A binder for this site has to cover exposed hydrophobic side chains while also accommodating the serines, backbone groups and charges of both signs that lie among them. The surface is made of helices and loops, and belongs to a SWI/SNF-like complex subunit BAF250 C-terminal domain-containing protein from bony vertebrates. All structures and outcomes described here are computed predictions, and none is an experimental measurement.

Target sequence: LLRFLRDRKSAVCREMAVVLLASLAQGHSLAARAIALQERSIGDLLGFLEDSLAAAQCQKSQAGLVHEQNAPCEPASVDMMRRAARALLALAEVDESRSQFTLHESRLLDISVSPAVDSLVSQVICEVLFLIARP

Starting binder, a 91-residue minibinder: MLSREELRERFREDEEKEELDDELREEMAEAHREFFEEIYGIRRRYREATSDGGPSSEELKEAIRRAVREMHEAQREFREKMREILRLVRQ

Backbone model:
């Protein structure tokens, strides 16, 4: 499943992985714990967000030139970023995951202030930062 | 074990921690709101400066520089507020 999240060549495969991971993490505490303890799950979800934000910024610069030639993916892309953020929030509620999240604190903060970021994504990422900072 | 007096003090301490956390969440929400309002203001001012009649090349360059500078300042301010909030949460 994480292999599909790392697949930068197929947006559909990555988005399917985000949907499945988010559903599992939000629906089952044992699943959330298992996903959070996987070495790469948090980093891969952050990578998805970072890649999505970079693509959104590039696409926005070209929107007047390319927008009509491509199917509009931005609403689905924003929804997928929101799902990835909620998945991260669900994982952050797993106490055993805090050390993994702490390794990524600077990435989380960078995402929250990113120029292309959706305000709801930023808000959820800020909540993740709050939760992992608590004693 | 603990006396009644010691139990009352621990309960009071727990209430004080919850109140601090609630205050810090409110500060985070306010900082977040201020950040996005500033971003929207920067974008609006940029659009106004670059619309109607089209600015000269030098006016466009100056509008871009101003928007970038304002954006970086807004981001720096938000990062600073967030780091301070998180520092207090960790206590």
């Amino acid at each position: 499943l994480l292999r599909f999240l790392r697949d930068r060549k197929s947006a559909v495969c990555r988005e399917m992985a985000v949907v499945l991971l988010a559903s599992l993490a939000q629906g089952h505490s044992l699943a959330a714990r298992a996903i959070a303890l996987q070495e790469r799950s948090i980093g891969d979800l952050l990578g998805f967000l970072e890649d999505s934000l970079a693509a959104a910024q590039c696409q926005k610069s070209q929107a007047g030139l390319v927008h009509e030639q491509n199917a509009p993916c931005e609403p689905a892309s924003v929804d997928m970023m929101r799902r990835a953020a909620r998945a991260l929030l669900a994982l952050a509620e797993v106490d055993e995951s805090r050390s993994q999240f702490t390794l990524h604190e600077s990435r989380l903060l960078d995402i929250s202030v990113s120029p292309a970021v959706d305000s709801l994504v930023s808000q959820v990422i800020c909540e993740v930062l709050f939760l992992i900072a608590r004693p | 074990m603990l006396s009644r007096e010691e139990l009352r003090e621990r309960f009071r301490e727990d209430e004080e921690k919850e109140e601090l956390d609630d205050e810090l969440r409110e500060e985070m929400a306010e900082a977040h709101r201020e950040f996005f309002e500033e971003i929207y203001g920067i974008r609006r001012r940029y659009r106004e400066a670059t619309s109607d009649g089209g600015p000269s090349s030098e006016e466009l360059k100056e509008a871009i520089r101003r928007a970038v500078r304002e954006m970086h300042e807004a981001q720096r301010e938000f990062r600073e507020k967030m780091r301070e909030i998180l520092r207090l949460v960790r206590q």

The binder faces the target with two helices. Its first helix runs from the target's F130 and R134, past C126 and S122, to the loop around P115. Its second helix returns across the target's V113, L109, L129 and A133. Each candidate carries one edit to the binder and is compared with the parent, the best design up to that point.

The first candidate carries F78N. In the starting design, F78 of the second helix rests against the target's V113 and C126. The edit is predicted to be severely damaging, and no reliable binding pose is found. Asparagine is smaller and polar, so it probably leaves this nonpolar patch poorly covered. The starting design remains the parent.

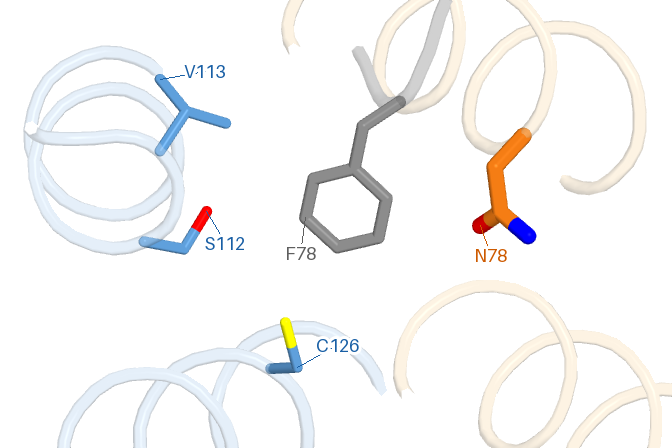
F78N laid onto the parent's pose near the target's S112, V113 and C126, with the old side chain in gray, the new one in orange and target residues in blue. Throughout, dashed lines are the polar contacts of just the one model drawn; the discussion ignores those that don't recur across predictions.

R25H changes a first-helix arginine that forms a salt bridge with the target's E127 and touches F130, while lying near the like-charged R134. This candidate comes out ahead in the prediction and becomes the parent. H25 hydrogen-bonds to E127 and lies against both E127 and F130, and the binder's M28 and I85 gain contacts with E127 and F130, respectively. A mostly neutral ring plausibly keeps the surface covered while relieving repulsion from R134.

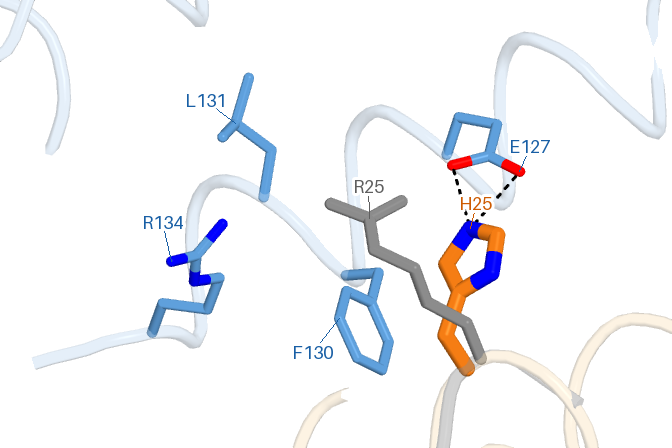
R25H with the target's E127, F130, L131 and R134.

H25V edits the same position, where histidine now meets the target's E127 and F130. It is expected to reduce affinity sharply, and the complex has no dependable pose. Valine also lacks a positive charge, so removing that charge is evidently not enough. Its short, β-branched side chain may fail to reach the target, and it is a relatively poor helix former. H25 stays.

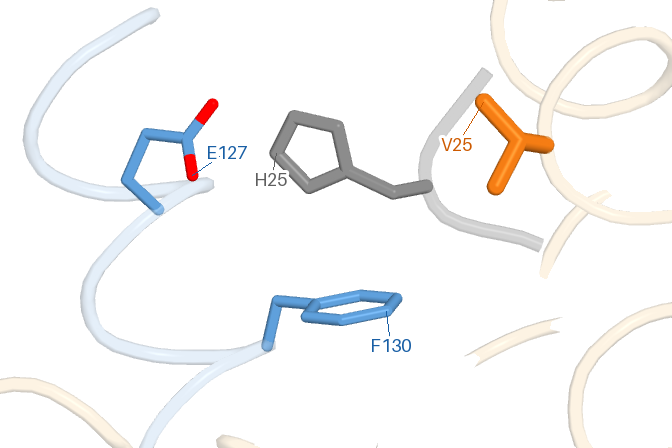
H25V laid onto the parent's pose, with the target's E127 and F130.

Q91R alters the binder's C-terminal residue, which lies outside the helices and only grazes the target's P135. The candidate falls behind in the prediction and is dropped. R91 makes no persistent contact with the target, and the contacts offer no clear explanation for the loss.

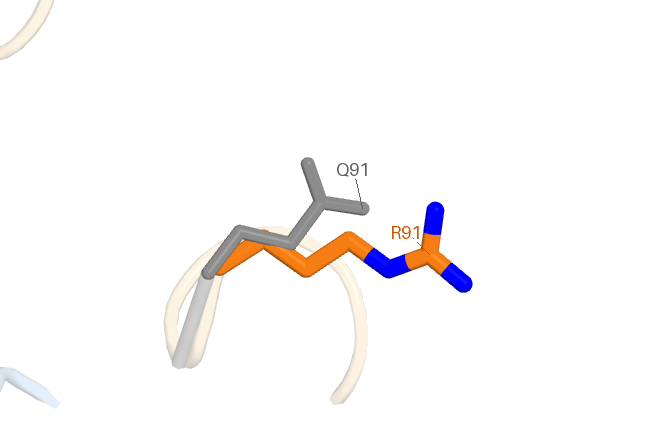
Q91R, with no target residue close enough to be drawn.

In the first helix, F35L replaces a phenylalanine that sits against the target's V113. The predicted effect is very harmful, with no well-defined pose, and F35 is retained. Leucine is hydrophobic too, which suggests that the position depends on the reach or flat shape of an aromatic ring.

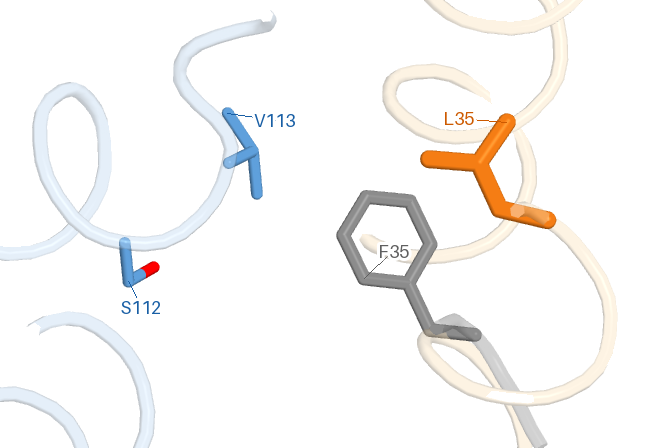
F35L laid onto the parent's pose, with the target's S112 and V113.

M82L concerns a second-helix methionine in contact with the target's L109 and C126. The edit is expected to enhance affinity and is carried forward, so the parent now holds R25H and M82L. L82 touches the same target residues. Elsewhere, the binder's F36 gains a contact with D118 and its Q75 with P115, while I85 loses F130. Leucine may fill this nonpolar space with less flexibility than methionine, although the contacts alone do not establish the cause.

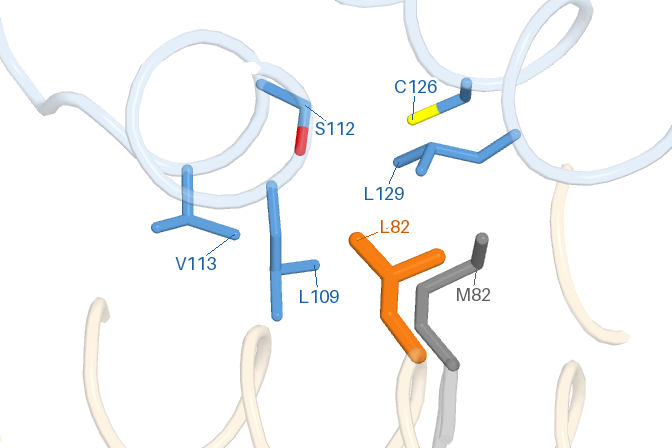
M82L with the target's L109, S112, V113, C126 and L129.

A67H places a ring on the second helix, at an alanine with no lasting target contact. It is predicted to be harmless but brings no gain, so the parent stands. H67 does not engage the target either, which probably accounts for the indifference. The binder's F35 loses its contact with S114, and F36 its contacts with V117 and D118, at no evident cost.

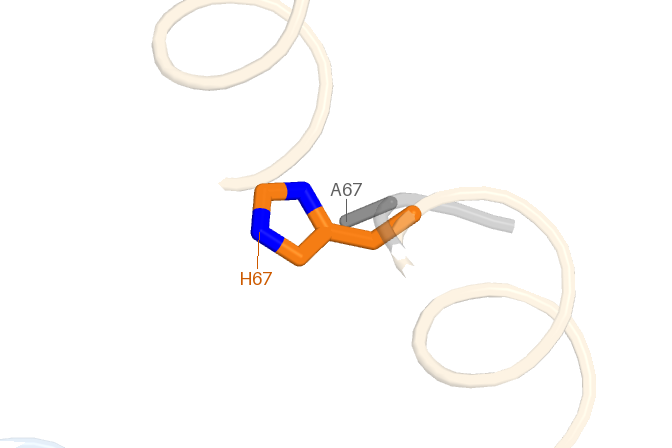
A67H, with no target residue near enough to be shown.

D21Y replaces the first-helix aspartate that forms a salt bridge with the target's R134. This candidate comes out far behind in the prediction, lacks a trustworthy pose and is set aside. Tyrosine cannot offer the arginine a counter-charge. Its bulk may also interfere, and this edit alone does not separate the two effects.

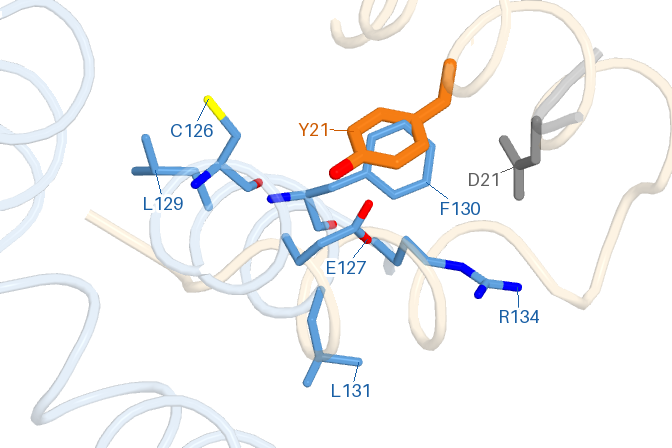
D21Y laid onto the parent's pose, with the target's C126, E127, L129, F130, L131 and R134.

F36L changes a first-helix ring that spreads across the target's V117, D118, S119 and S122. A reduction in affinity is expected, and F36 is kept. L36 reaches only S119. One helical turn away, the binder's H32 loses its packing against S119 and its hydrogen bonds to the backbone of S119 and Q123. The ring therefore seems both to cover the target and to help seat its neighbor.

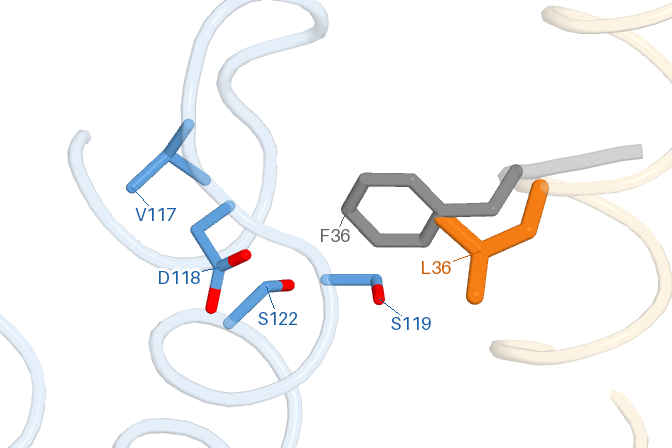
F36L with the target's V117, D118, S119 and S122.

L60Q makes a polar residue of a second-helix leucine that has no consistent contact with the target. The candidate comes out level in the prediction and is not adopted. Q60 likewise stays off the target. The binder's R43 gains a hydrogen bond to the backbone of the target's L65, and R43 and Y46 both touch V66, but these peripheral additions appear to count for little.

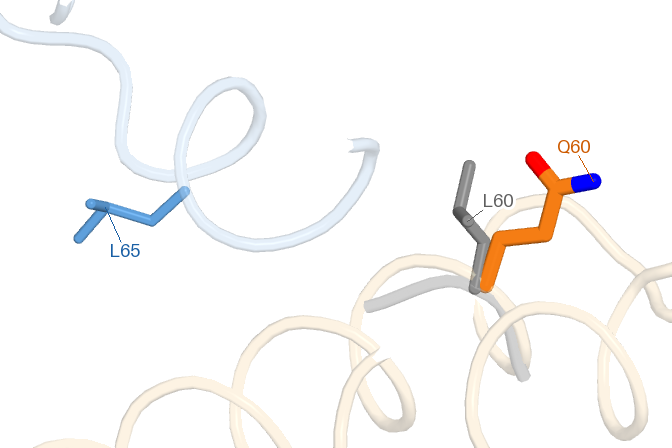
L60Q with the target's L65.

F36H returns to the phenylalanine over the target's V117, D118, S119 and S122. The edit is predicted to be tolerated, without advantage, and the parent keeps F36. H36 lies against S119 and S122 and hydrogen-bonds to S122. Farther along, the binder's R43 bonds to the backbone of L65 and V66 and touches E68. Since histidine serves where leucine falls short, a flat ring probably matters more than hydrophobicity on this serine-rich surface.

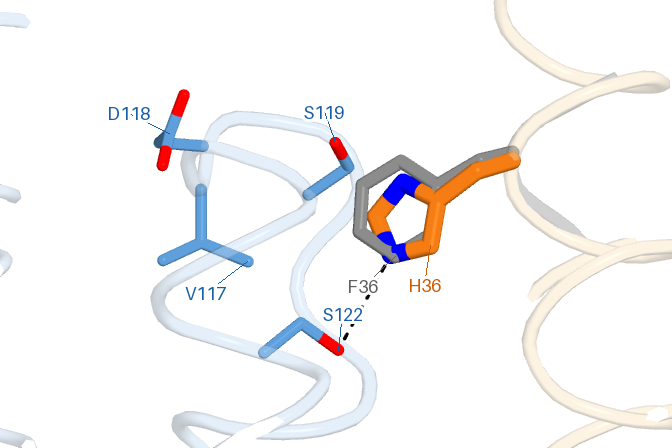
F36H with the target's V117, D118, S119 and S122.

F78N is next applied to the current parent, in which F78 contacts the target's V113. As before, the edit is expected to reduce affinity drastically, and no credible pose emerges. R25H and M82L thus do not compensate for it, consistent with a continuing need for a large nonpolar group here. F78 remains.

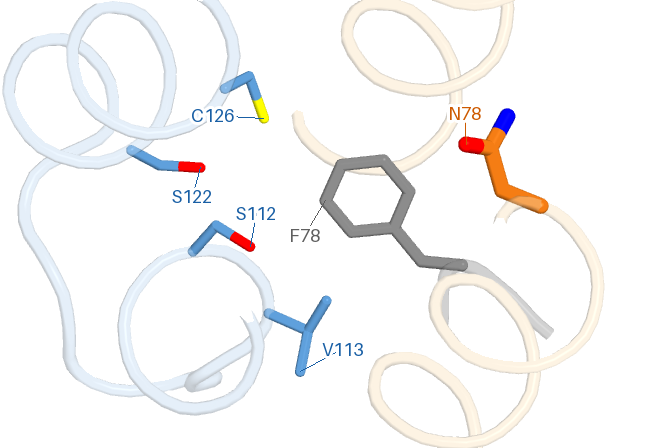
F78N laid onto the current parent's pose, with the target's S112, V113, S122 and C126.

F35Y adds a hydroxyl to a ring that, in this parent, touches the target's V113, S114 and P115. Predicted affinity is essentially unchanged, and so the edit is not carried forward. Y35 still rests on V113 and now hydrogen-bonds to its backbone, but the contacts with S114 and P115 disappear. The binder's F36 also loses D118, and I39 loses P115. The new bond may offset the lost packing, and the contrast with F35L supports a preference for an aromatic ring.

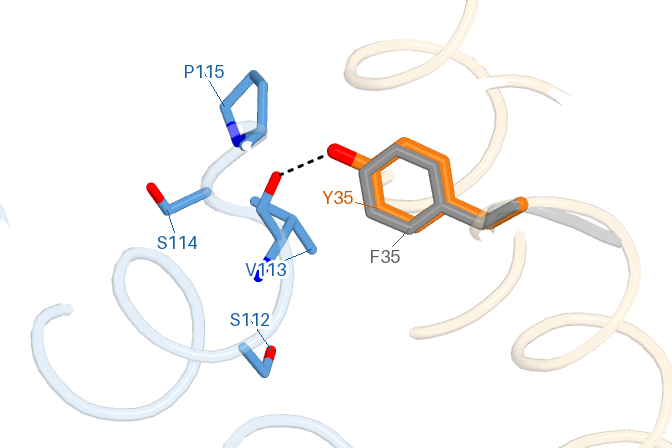
F35Y with the target's S112, V113, S114 and P115.

M71Q edits a second-helix methionine that leans on the target's P115. The prediction places it neither ahead nor behind, and M71 stays. Q71 keeps the contact with P115, although the binder's F35 loses its own. A side chain of similar length seems sufficient at this edge, even with a polar tip.

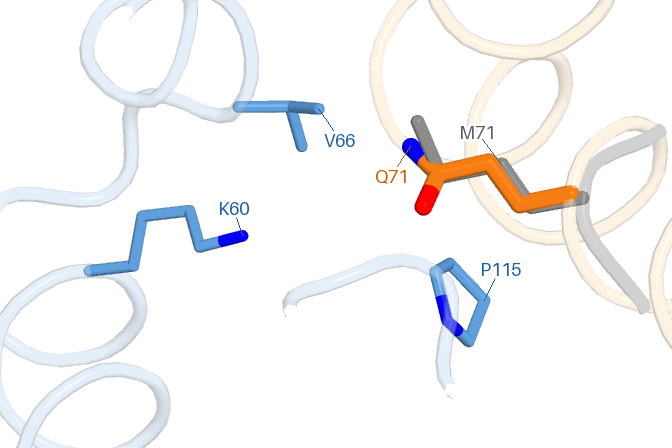
M71Q with the target's K60, V66 and P115.

H32F changes a histidine in the middle of the first helix's binding face. H32 fits against the target's S119, S122 and Q123, hydrogen-bonding to S122 and to the backbone of S119 and Q123. The edit is predicted to be highly damaging, gives no convincing pose and is discarded. Phenylalanine retains a ring but is larger and has no hydrogen-bonding nitrogens, so it probably leaves these polar groups covered and without partners.

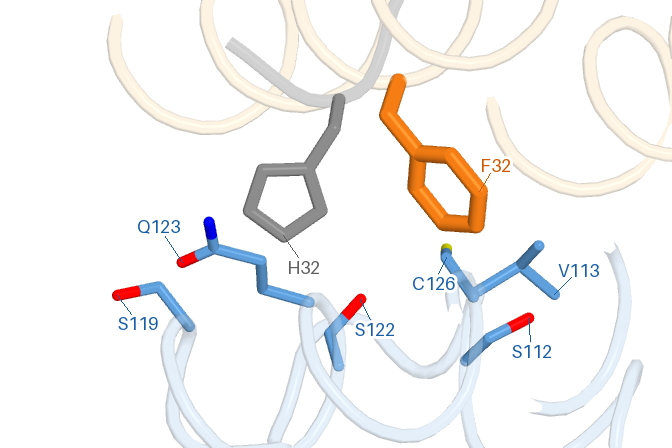
H32F laid onto the parent's pose, with the target's S112, V113, S119, S122, Q123 and C126.

D21V puts a small hydrophobic residue in place of the aspartate paired with the target's R134. A large drop in affinity is expected, with the pose left unresolved, and D21 is retained. Both a small and a large uncharged replacement fare badly, which points to loss of the salt bridge as the likely shared cause.

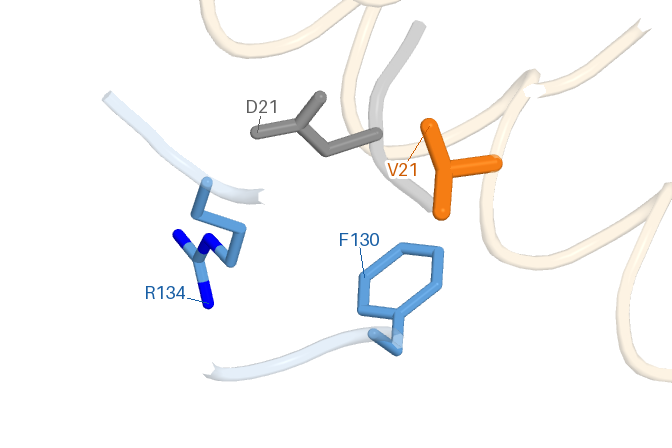
D21V laid onto the parent's pose, with the target's F130 and R134.

M28Y replaces a first-helix methionine that lies among the target's C126, E127 and F130. This candidate finishes well behind the parent in the prediction, by a large margin, and no pose can be assigned with confidence. A rigid, bulky tyrosine may not fit a space to which methionine can conform. M28 is kept.

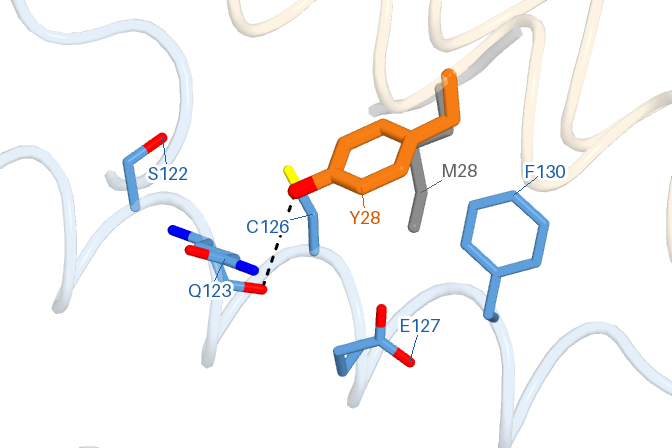
M28Y with the target's S122, Q123, C126, E127 and F130.

H25F exchanges one ring for another where histidine hydrogen-bonds to the target's E127 and touches E127 and F130. The edit is predicted to be harmless, with no benefit, and the parent is unchanged. F25 keeps the packing on both residues without the hydrogen bond, while the binder's M28 loses its contact with E127. The bond thus appears dispensable. Taken with the arginine and valine results, this suggests that the position prefers an uncharged ring large enough to cover F130.

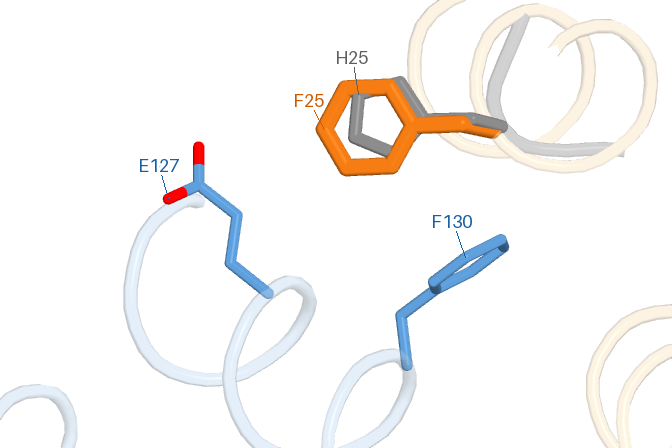
H25F with the target's E127 and F130.

The best design overall carries R25H and M82L. It comes out far ahead of the starting design in the prediction, and its interface is modelled with confidence.

Final binder sequence: MLSREELRERFREDEEKEELDDELHEEMAEAHREFFEEIYGIRRRYREATSDGGPSSEELKEAIRRAVREMHEAQREFREKLREILRLVRQ

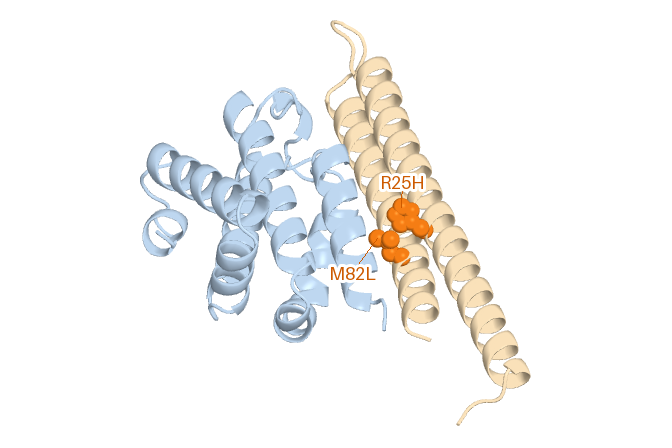
The whole final complex, with the target in pale blue, the binder in pale orange and the side chains that differ from the start as orange spheres.

For this target, the predictions favor nonpolar coverage of V113, L109, C126 and F130, combined with well-placed polar partners. On the binder, that means phenylalanine at 78, phenylalanine or tyrosine at 35, leucine over methionine at 82, and methionine over tyrosine at 28. The polar anchors are D21, opposite the target's R134, and H32, against its S119, S122 and Q123. Binder positions 25 and 36 favor a flat ring, and either histidine or phenylalanine serves. The salt bridges from the binder's R79 and R90 to the target's D110 and E105 are present in the final model, but no edit tests them. Binder positions 60, 67 and 71 accept the polar replacements tried, without gain.

The predictions argue against shrinking the rings at 25, 35, 36 and 78 to smaller non-aromatic side chains, removing the charge at 21, removing the hydrogen-bonding groups at 32, adding bulk at 28, and placing arginine at 25 or 91.